Designing a minibinder for a chemoreceptor zinc-binding domain

The target is a chemoreceptor zinc-binding domain-containing protein from Burkholderiales.

Target sequence: MGFFSRFFGTGDRADKKRPAQPDADAGAEEMGLDSRLAAQILAEIDIDTAIAAHENWKLRLLNYLDGKSDEDLRPEVICEDGRCDLGKWLHGPGRERLGKYPAFTVLVAQHKYFHVQASTVVAQAQSGNEAEARRVLNGSYRLASNQVVLMLKALKKGLGVR

Starting binder: ETVREFALRNMERFKEYFEILLESGVFTPEEILEILREKFRRIEEYGIPIFGAEEIYREARDELLREIEEYIERNR

Predicted complex (target, then binder):
């Protein structure tokens, strides 16, 4: 029973409604995490900064759609999830430390989906489809963003950061 | 929450990081100082300092780094 099995629940409960949150005050032994592993991860990435950076994408996209931005946003660059600091960690050190856990694979996939959705907003705007761009921003983009943020918060909690 | 309170609370999490990294036994205090400096460098690159509170944020950052440097000197 590793960190990620608590984070997502185990397969024996897959058919039922699964609350996403672990017990808030569960002991460290119950978590099964090595404090040295947690320290190495915290040294490699600032999870709060990653959350803030991904939350900031909504403002960047809104300003772009509203004509208030001078950014040269390129969908072909935005969809590349490995360019941001979180993405670099997920495809590098994060995979080495946590890559065998199914929950880590889900996080990588959700992060990629987030970047694809952000890319779609920009591509639609550049094609003259502003209504569709705003629909994506308020729909699938918003859902992807919320999911990535939720999973990063759960990762932070599982590492023992208060 | 005022932007001042947010900036100071954000800095409080870096005090927590220092304590966790130190207690783990993985890193020396000097190594942790460099880890935090790199994290702060990345924050400046992202442009995430609180809009309208950049000076307050930077002052709190510099004070934290000074406190850590003093800790290192006391325990050298």
């Amino acid at each position: 029973m590793g960190f990620f099995s608590r984070f997502f629940g185990t397969g024996d409960r897959a058919d039922k409604k699964r609350p996403a949150q672990p017990d808030a005050d569960a002991g460290a032994e119950e978590m099964g995490l090595d404090s040295r592993l947690a320290a190495q991860i915290l040294a490699e990435i600032d999870i709060d900064t990653a959350i803030a950076a991904h939350e900031n994408w909504k403002l960047r996209l809104l300003n772009y759609l509203d004509g208030k931005s001078d950014e040269d946003l390129r969908p072909e660059v935005i969809c590349e999830d490995g360019r941001c600091d979180l993405g670099k960690w997920l495809h590098g050190p994060g995979r080495e430390r946590l890559g065998k856990y199914p929950a880590f694979t889900v996080l990588v996939a959700q992060h990629k989906y987030f970047h694809v959705q952000a890319s779609t907003v920009v591509a639609q705007a550049q094609s003259g489809n502003e209504a569709e761009a705003r629909r994506v921003l308020n729909g699938s983009y918003r859902l992807a963003s919320n999911q990535v943020v939720l999973m990063l918060k759960a990762l932070k909690k599982g590492l023992g950061v208060r | 929450e005022t932007v001042r309170e947010f900036a100071l609370r954000n800095m409080e999490r870096f005090k927590e990081y220092f304590e966790i990294l130190l207690e783990s036994g993985v890193f020396t205090p000097e190594e942790i100082l460099e880890i935090l400096r790199e994290k702060f460098r990345r924050i400046e690159e992202y442009g995430i300092p609180i809009f309208g509170a950049e000076e307050i944020y930077r002052e709190a950052r510099d004070e934290l780094l000074r406190e850590i440097e003093e800790y290192i000197e006391r325990n050298r």

Every structure and outcome here comes from computer prediction, with nothing measured in an assay.

1. Q: What does F27M do to the starting binder? A: It is predicted to be severely damaging. The binder's loop residue Phe27 rests against target Ala39, Gln40 and Ala43, while the variant has no reliable bound structure. A broad, rigid ring may cover these small alanines better than a flexible methionine.

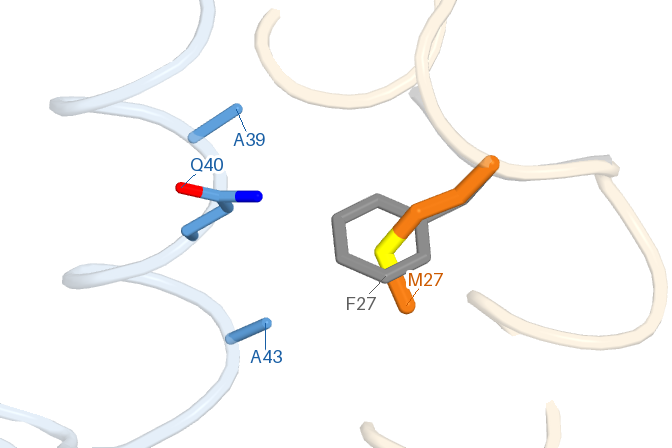
F27M overlaid on the earlier pose near Ala39, Gln40 and Ala43, with the old side chain gray, the new one orange and target residues blue. Dashes in these pictures mark polar contacts in a single prediction; the text goes by what most predictions agree on, which may be fewer bonds.

2. Q: How does E16F/L21F/K39I/I43V fare? A: The combination is predicted to be damaging, and its placement is uncertain. Originally, binder Glu16 contacts target Val161 and Arg162, Leu21 meets Ala39, Lys39 hydrogen-bonds to the Leu42 backbone, and Ile43 grazes Asp46 and Thr49. Phenylalanine and isoleucine cannot make the old side-chain hydrogen bonds, but no mutation can be singled out.

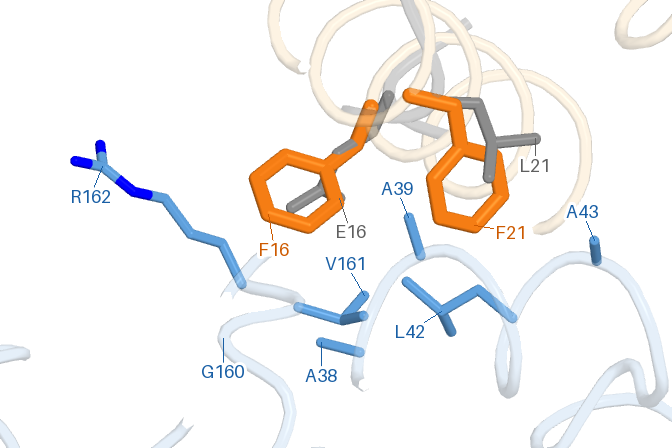
E16F and L21F overlaid on the earlier pose near target Ala39, Leu42, Val161 and Arg162.

3. Q: What about R13M/E16K/Y17Q/I48R? A: This variant is predicted to be severely damaging, with no dependable pose. Binder Arg13 and Tyr17 normally engage target Asp46 and Asp48 through salt bridges and hydrogen bonds, respectively. Disturbing both may be costly, though Lys16 also brings positive charge near target Arg162, and Arg48 replaces an isoleucine brushing target Thr49.

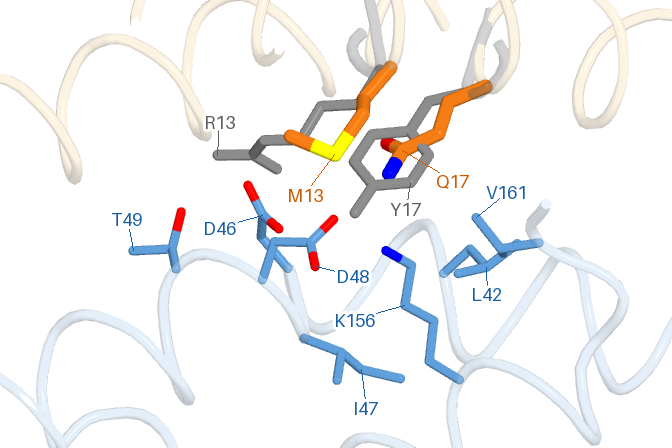
Y17Q and R13M overlaid on the earlier pose near target Asp46, Asp48 and Val161.

4. Q: What happens with R13H alone? A: It too is predicted to be severely damaging, leaving no convincing complex. Histidine is shorter than arginine and mostly uncharged, so it probably reproduces neither the salt bridges to target Asp46 and Asp48 nor the packing against Asp48.

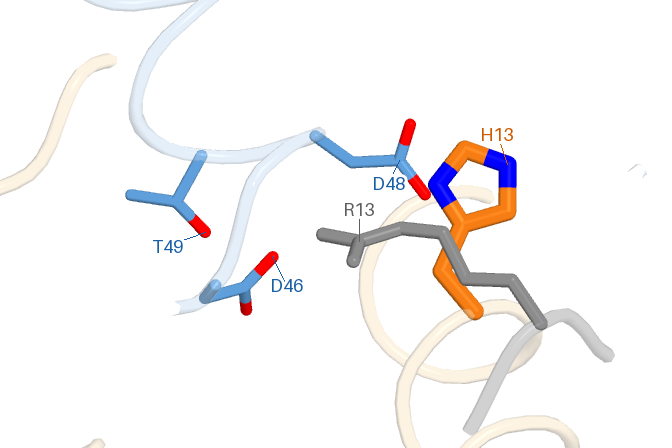
R13H beside target Asp46, Asp48 and Thr49.

5. Q: Where does R13K/E16V/V26L/I48E lead? A: The set is predicted to be damaging, and the binder cannot be placed reliably. Lys13 keeps the charge but loses arginine's forked tip, Val16 cannot hydrogen-bond through its side chain, Leu26 enlarges a residue touching target Arg36, and Glu48 adds charge near target Thr49. Their effects cannot be separated.

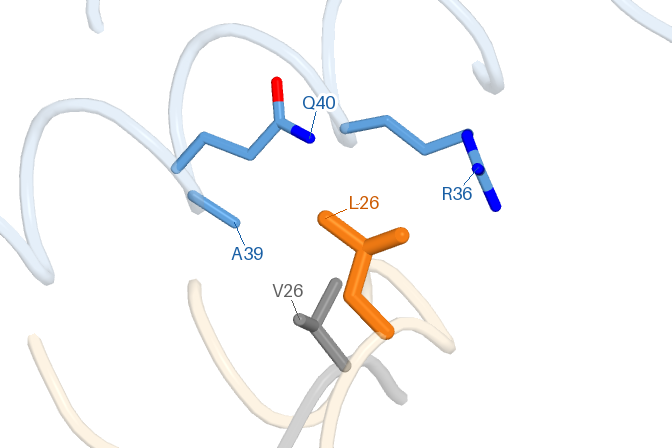
V26L beside target Arg36, Ala39 and Gln40.

6. Q: What follows from S24D? A: It is predicted to be severely damaging, with no trustworthy pose. Binder Ser24, in the first helix, only grazes target Ser35, Arg36 and Ala39. Such light contacts explain little, though a larger, charged group may fit poorly beside Ala39.

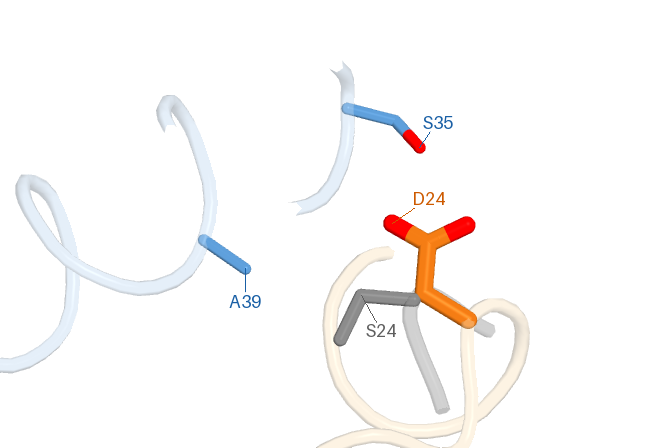
S24D overlaid on the earlier pose near target Ser35 and Ala39.

7. Q: How does M11P fare? A: It is predicted to be strongly advantageous and becomes the best design so far. Neither residue at this position in the binder's first helix touches the target steadily, although binder Ile43 now packs against target Thr49. Proline may bend the helix and adjust the fit, but the contacts do not establish why it helps.

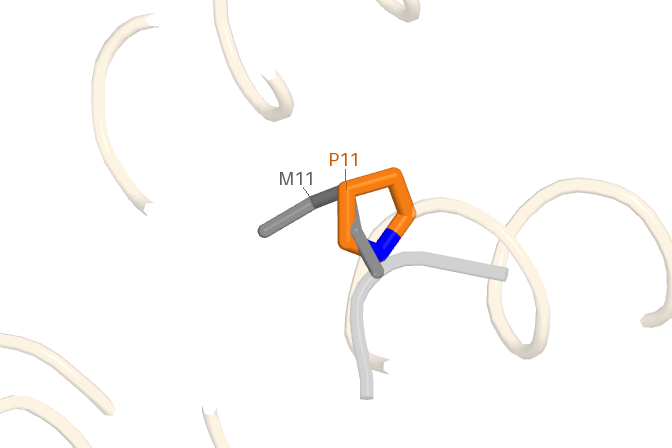
M11P, with no target residue close enough to be drawn.

8. Q: With Pro11 in place, what does E1I/F14L/F27E/K39W do? A: These mutations are predicted to be severely damaging together, and no clear pose emerges. Binder Glu1 has no steady contact, but Phe14 lies against target Asp46, Phe27 covers Ala39 and Ala43, and Lys39 hydrogen-bonds to the Leu42 and Ile45 backbone. Putting charge on the alanines and replacing lysine's amine with a bulky ring are both plausible causes.

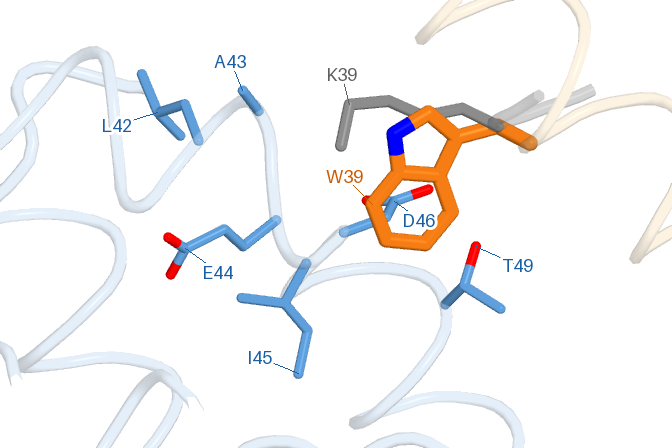
K39W overlaid on the earlier pose near target Leu42, Ala43 and Ile45.

9. Q: What comes of Y46S/I50P? A: The pair is predicted to be severely damaging, without a credible bound structure. Binder Tyr46, in the second helix, contacts target Thr49 and Ala53 and hydrogen-bonds to Asp85, while Ile50 has no steady contact. Either the lost ring or a loop constrained by proline could be responsible.

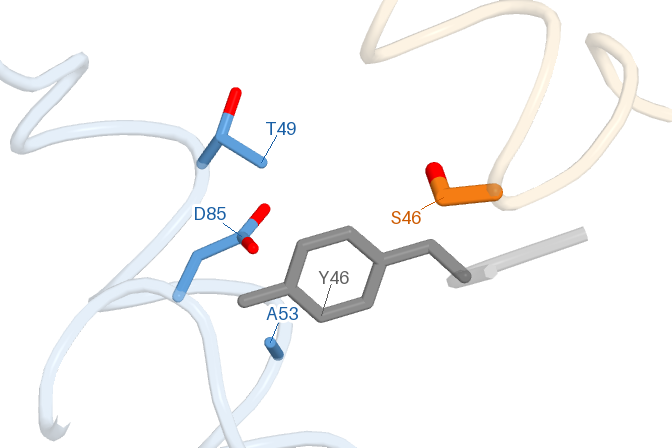
Y46S beside target Thr49, Ala53 and Asp85.

10. Q: And V3E/N10T/Y46S/I48L? A: This combination is predicted to be advantageous, and all its mutations are carried forward. Binder positions 3 and 10 make no steady contact before or after. Ser46 gives up the tyrosine's contacts, while Leu48 settles on target Ala53 where isoleucine merely brushed Asn56. That nonpolar contact may help, though it is not tested alone. Tyr46 is dispensable here, which shifts suspicion in the previous variant toward Pro50.

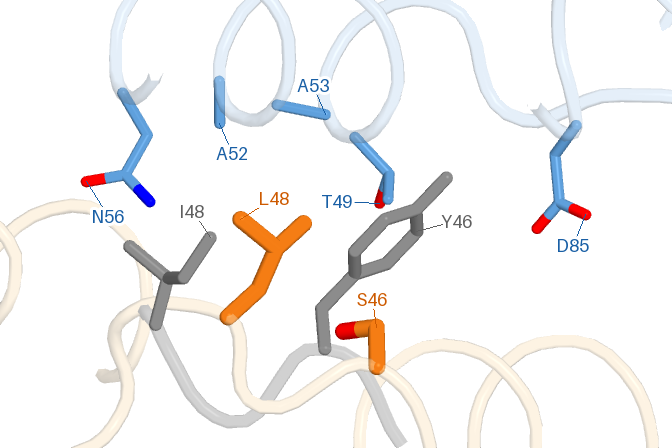
I48L and Y46S beside target Thr49, Ala52, Ala53, Asn56 and Asp85.

11. Q: What is the effect of E1S/R13I/F14L/L21M? A: The variant is predicted to be tolerated, ranking about level with the best design so far, which is retained. Binder Ser1 stays clear of the target, Ile13 loses the salt bridges but still packs against target Asp48, and Leu14 only skims Asp46. Meanwhile, Met21 extends from target Ala39 to Leu42 and Ala43, binder Tyr17 gains hydrogen bonds to Asp48, and binder Ile20 reaches Gly160. These gains may offset the losses, so the salt bridges are not always essential.

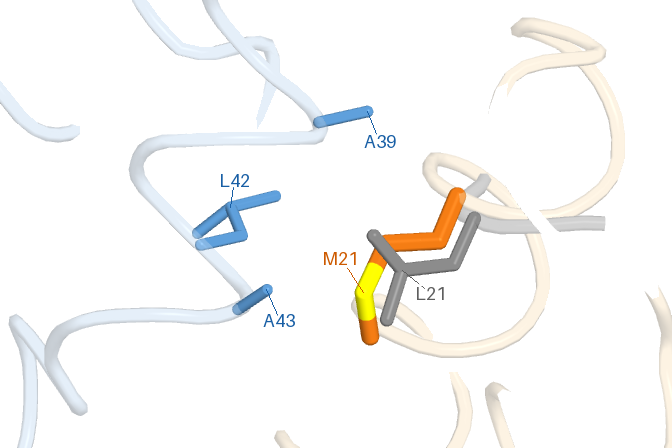
L21M beside target Ala39, Leu42 and Ala43.

12. Q: What does L21Y do? A: It is predicted to be damaging. Like leucine, the binder's tyrosine touches target Ala39, and it adds packing and backbone hydrogen bonds with Leu42 and Ala43. However, binder Tyr17 loses its contact with target Val161. The larger ring may push the helix out of position, so extra contacts need not mean a better fit.

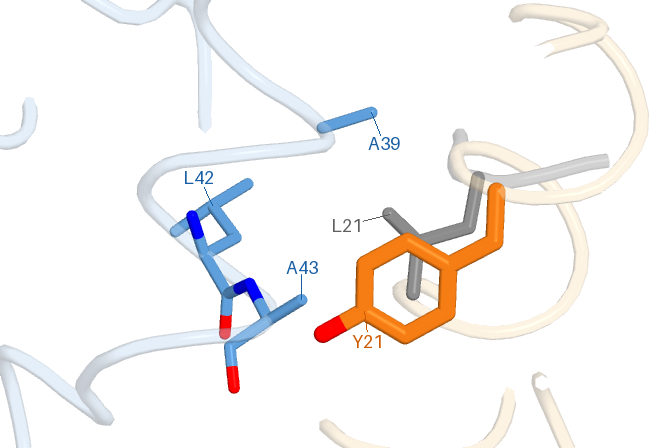
L21Y beside target Ala39, Leu42 and Ala43.

13. Q: How does I20E/L48E turn out? A: The pair is predicted to be severely damaging, with no reliable placement. Binder Ile20 and Leu48 sit against target Leu42 and Ala53, respectively. Neither nonpolar partner can compensate for taking a carboxylate out of water, so either mutation could account for the result.

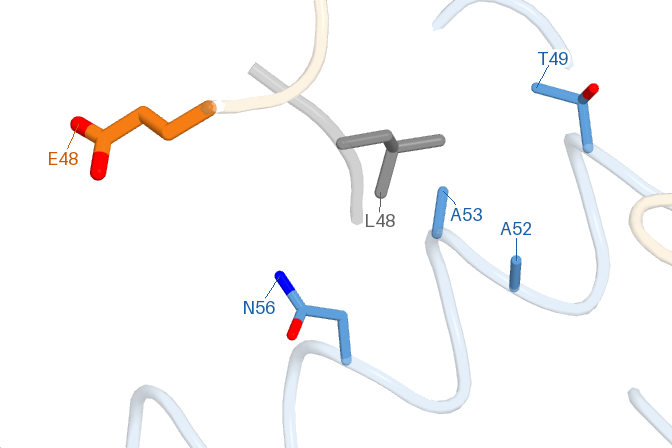
L48E overlaid on the earlier pose near target Thr49, Ala52, Ala53 and Asn56.

14. Q: What about L21G? A: This mutation is predicted to be damaging. Glycine scarcely reaches target Ala39, and binder Lys39 loses its hydrogen bonds to the target's Ala43 and Ile45 backbone. Glycine may also loosen the helix. Taken with the tyrosine and methionine variants, this suggests that position 21 suits a medium-sized nonpolar side chain.

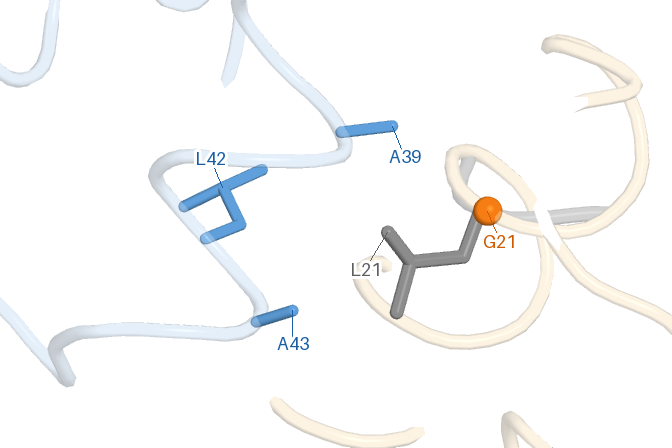
L21G beside target Ala39, Leu42 and Ala43.

15. Q: What results from S24T/F27L/I35Y/K39V? A: The set is predicted to be severely damaging, and its pose is uncertain. Binder Ser24 lies near target Ala39, while Phe27, Ile35 and Lys39 all press on Ala43. The mutations reshape this cluster and remove the amine that bonds to the target backbone at Leu42, Ala43 and Ile45. Individual blame cannot be assigned.

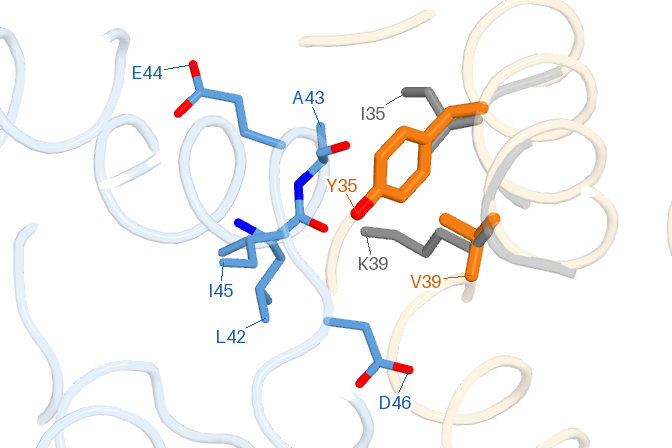
K39V and I35Y overlaid on the earlier pose near target Leu42, Ala43 and Ile45.

16. Q: How does E16Q/V26L fare? A: It is predicted to be advantageous and becomes the best design so far. Binder Gln16 gives up the salt bridge to target Arg162, keeps the hydrogen bond to its backbone and packs against Val161. Binder Leu26 still touches target Arg36 and exchanges Ala39 for Gln40. Nearby, binder Leu21 gains contact with Ala43 as Phe27 leaves Ala39. Repacking may explain the improvement, but neither mutation is isolated.

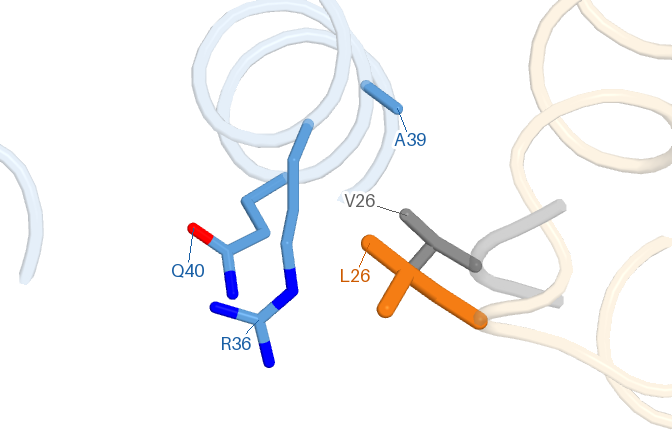
V26L beside target Arg36, Ala39 and Gln40.

17. Q: What does Q16E/F51P do? A: The pair is predicted to be severely damaging, yielding no dependable complex, and is not kept. Binder Gln16 contacts target Val161 and Arg162, whereas loop residue Phe51 has no steady target contact. Since earlier designs accommodate Glu16, Pro51 is the likelier cause, perhaps by distorting the binder's loop.

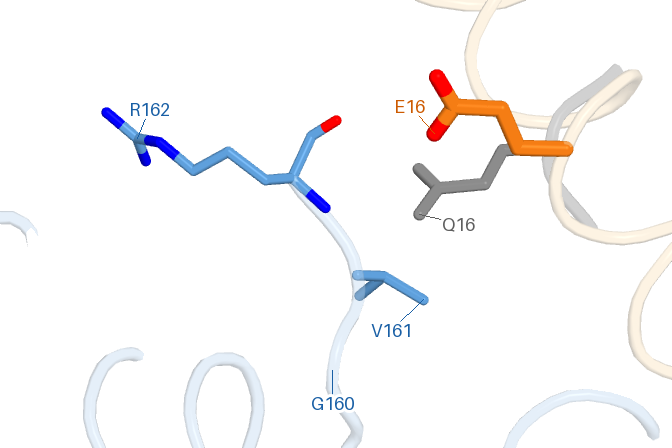
Q16E overlaid on the earlier pose near target Gly160, Val161 and Arg162.

The best design overall is variant 16, carrying V3E/N10T/M11P/E16Q/V26L/Y46S/I48L. It ranks far above the start and has a confidently predicted interface.

Final binder: ETEREFALRTPERFKQYFEILLESGLFTPEEILEILREKFRRIEESGLPIFGAEEIYREARDELLREIEEYIERNR

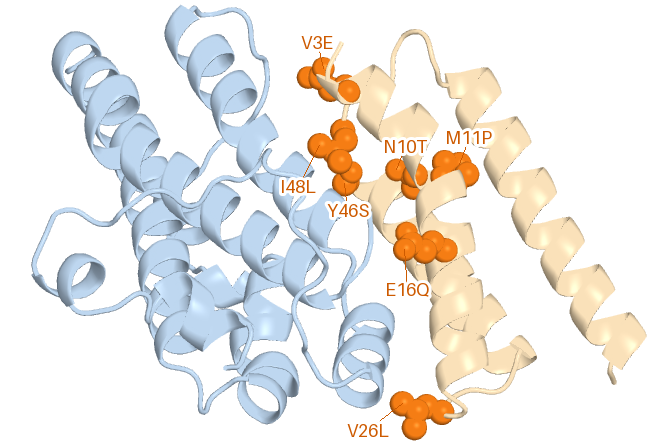
The final complex, with the target pale blue, the binder pale orange and side chains that differ from the start as orange spheres.

What does this target want from a binder? The predictions favor nonpolar cover for its Ala39, Leu42 and Ala43, supplied by binder Ile20, a medium-sized residue at 21, aromatic Phe27 and Ile35, with Lys39 hydrogen-bonding to the target backbone. Target Asp46 and Asp48 suit binder Arg13 and Tyr17, although other contacts may substitute for the salt bridges. Toward the edges, binder Gln16 meets target Val161 and Arg162, Leu26 meets Arg36 and Gln40, Leu48 covers Ala52, Ala53 and Asn56, and Arg42 pairs with Asp85. Pro11 is the only mutation shown to help by itself, apparently indirectly.

The predictions disfavor binder His13, Asp24, Met27, and glycine or tyrosine at 21. On the weaker evidence of combined mutations, they also argue against charges facing the nonpolar patches, replacing Lys39, and proline at loop positions 50 and 51.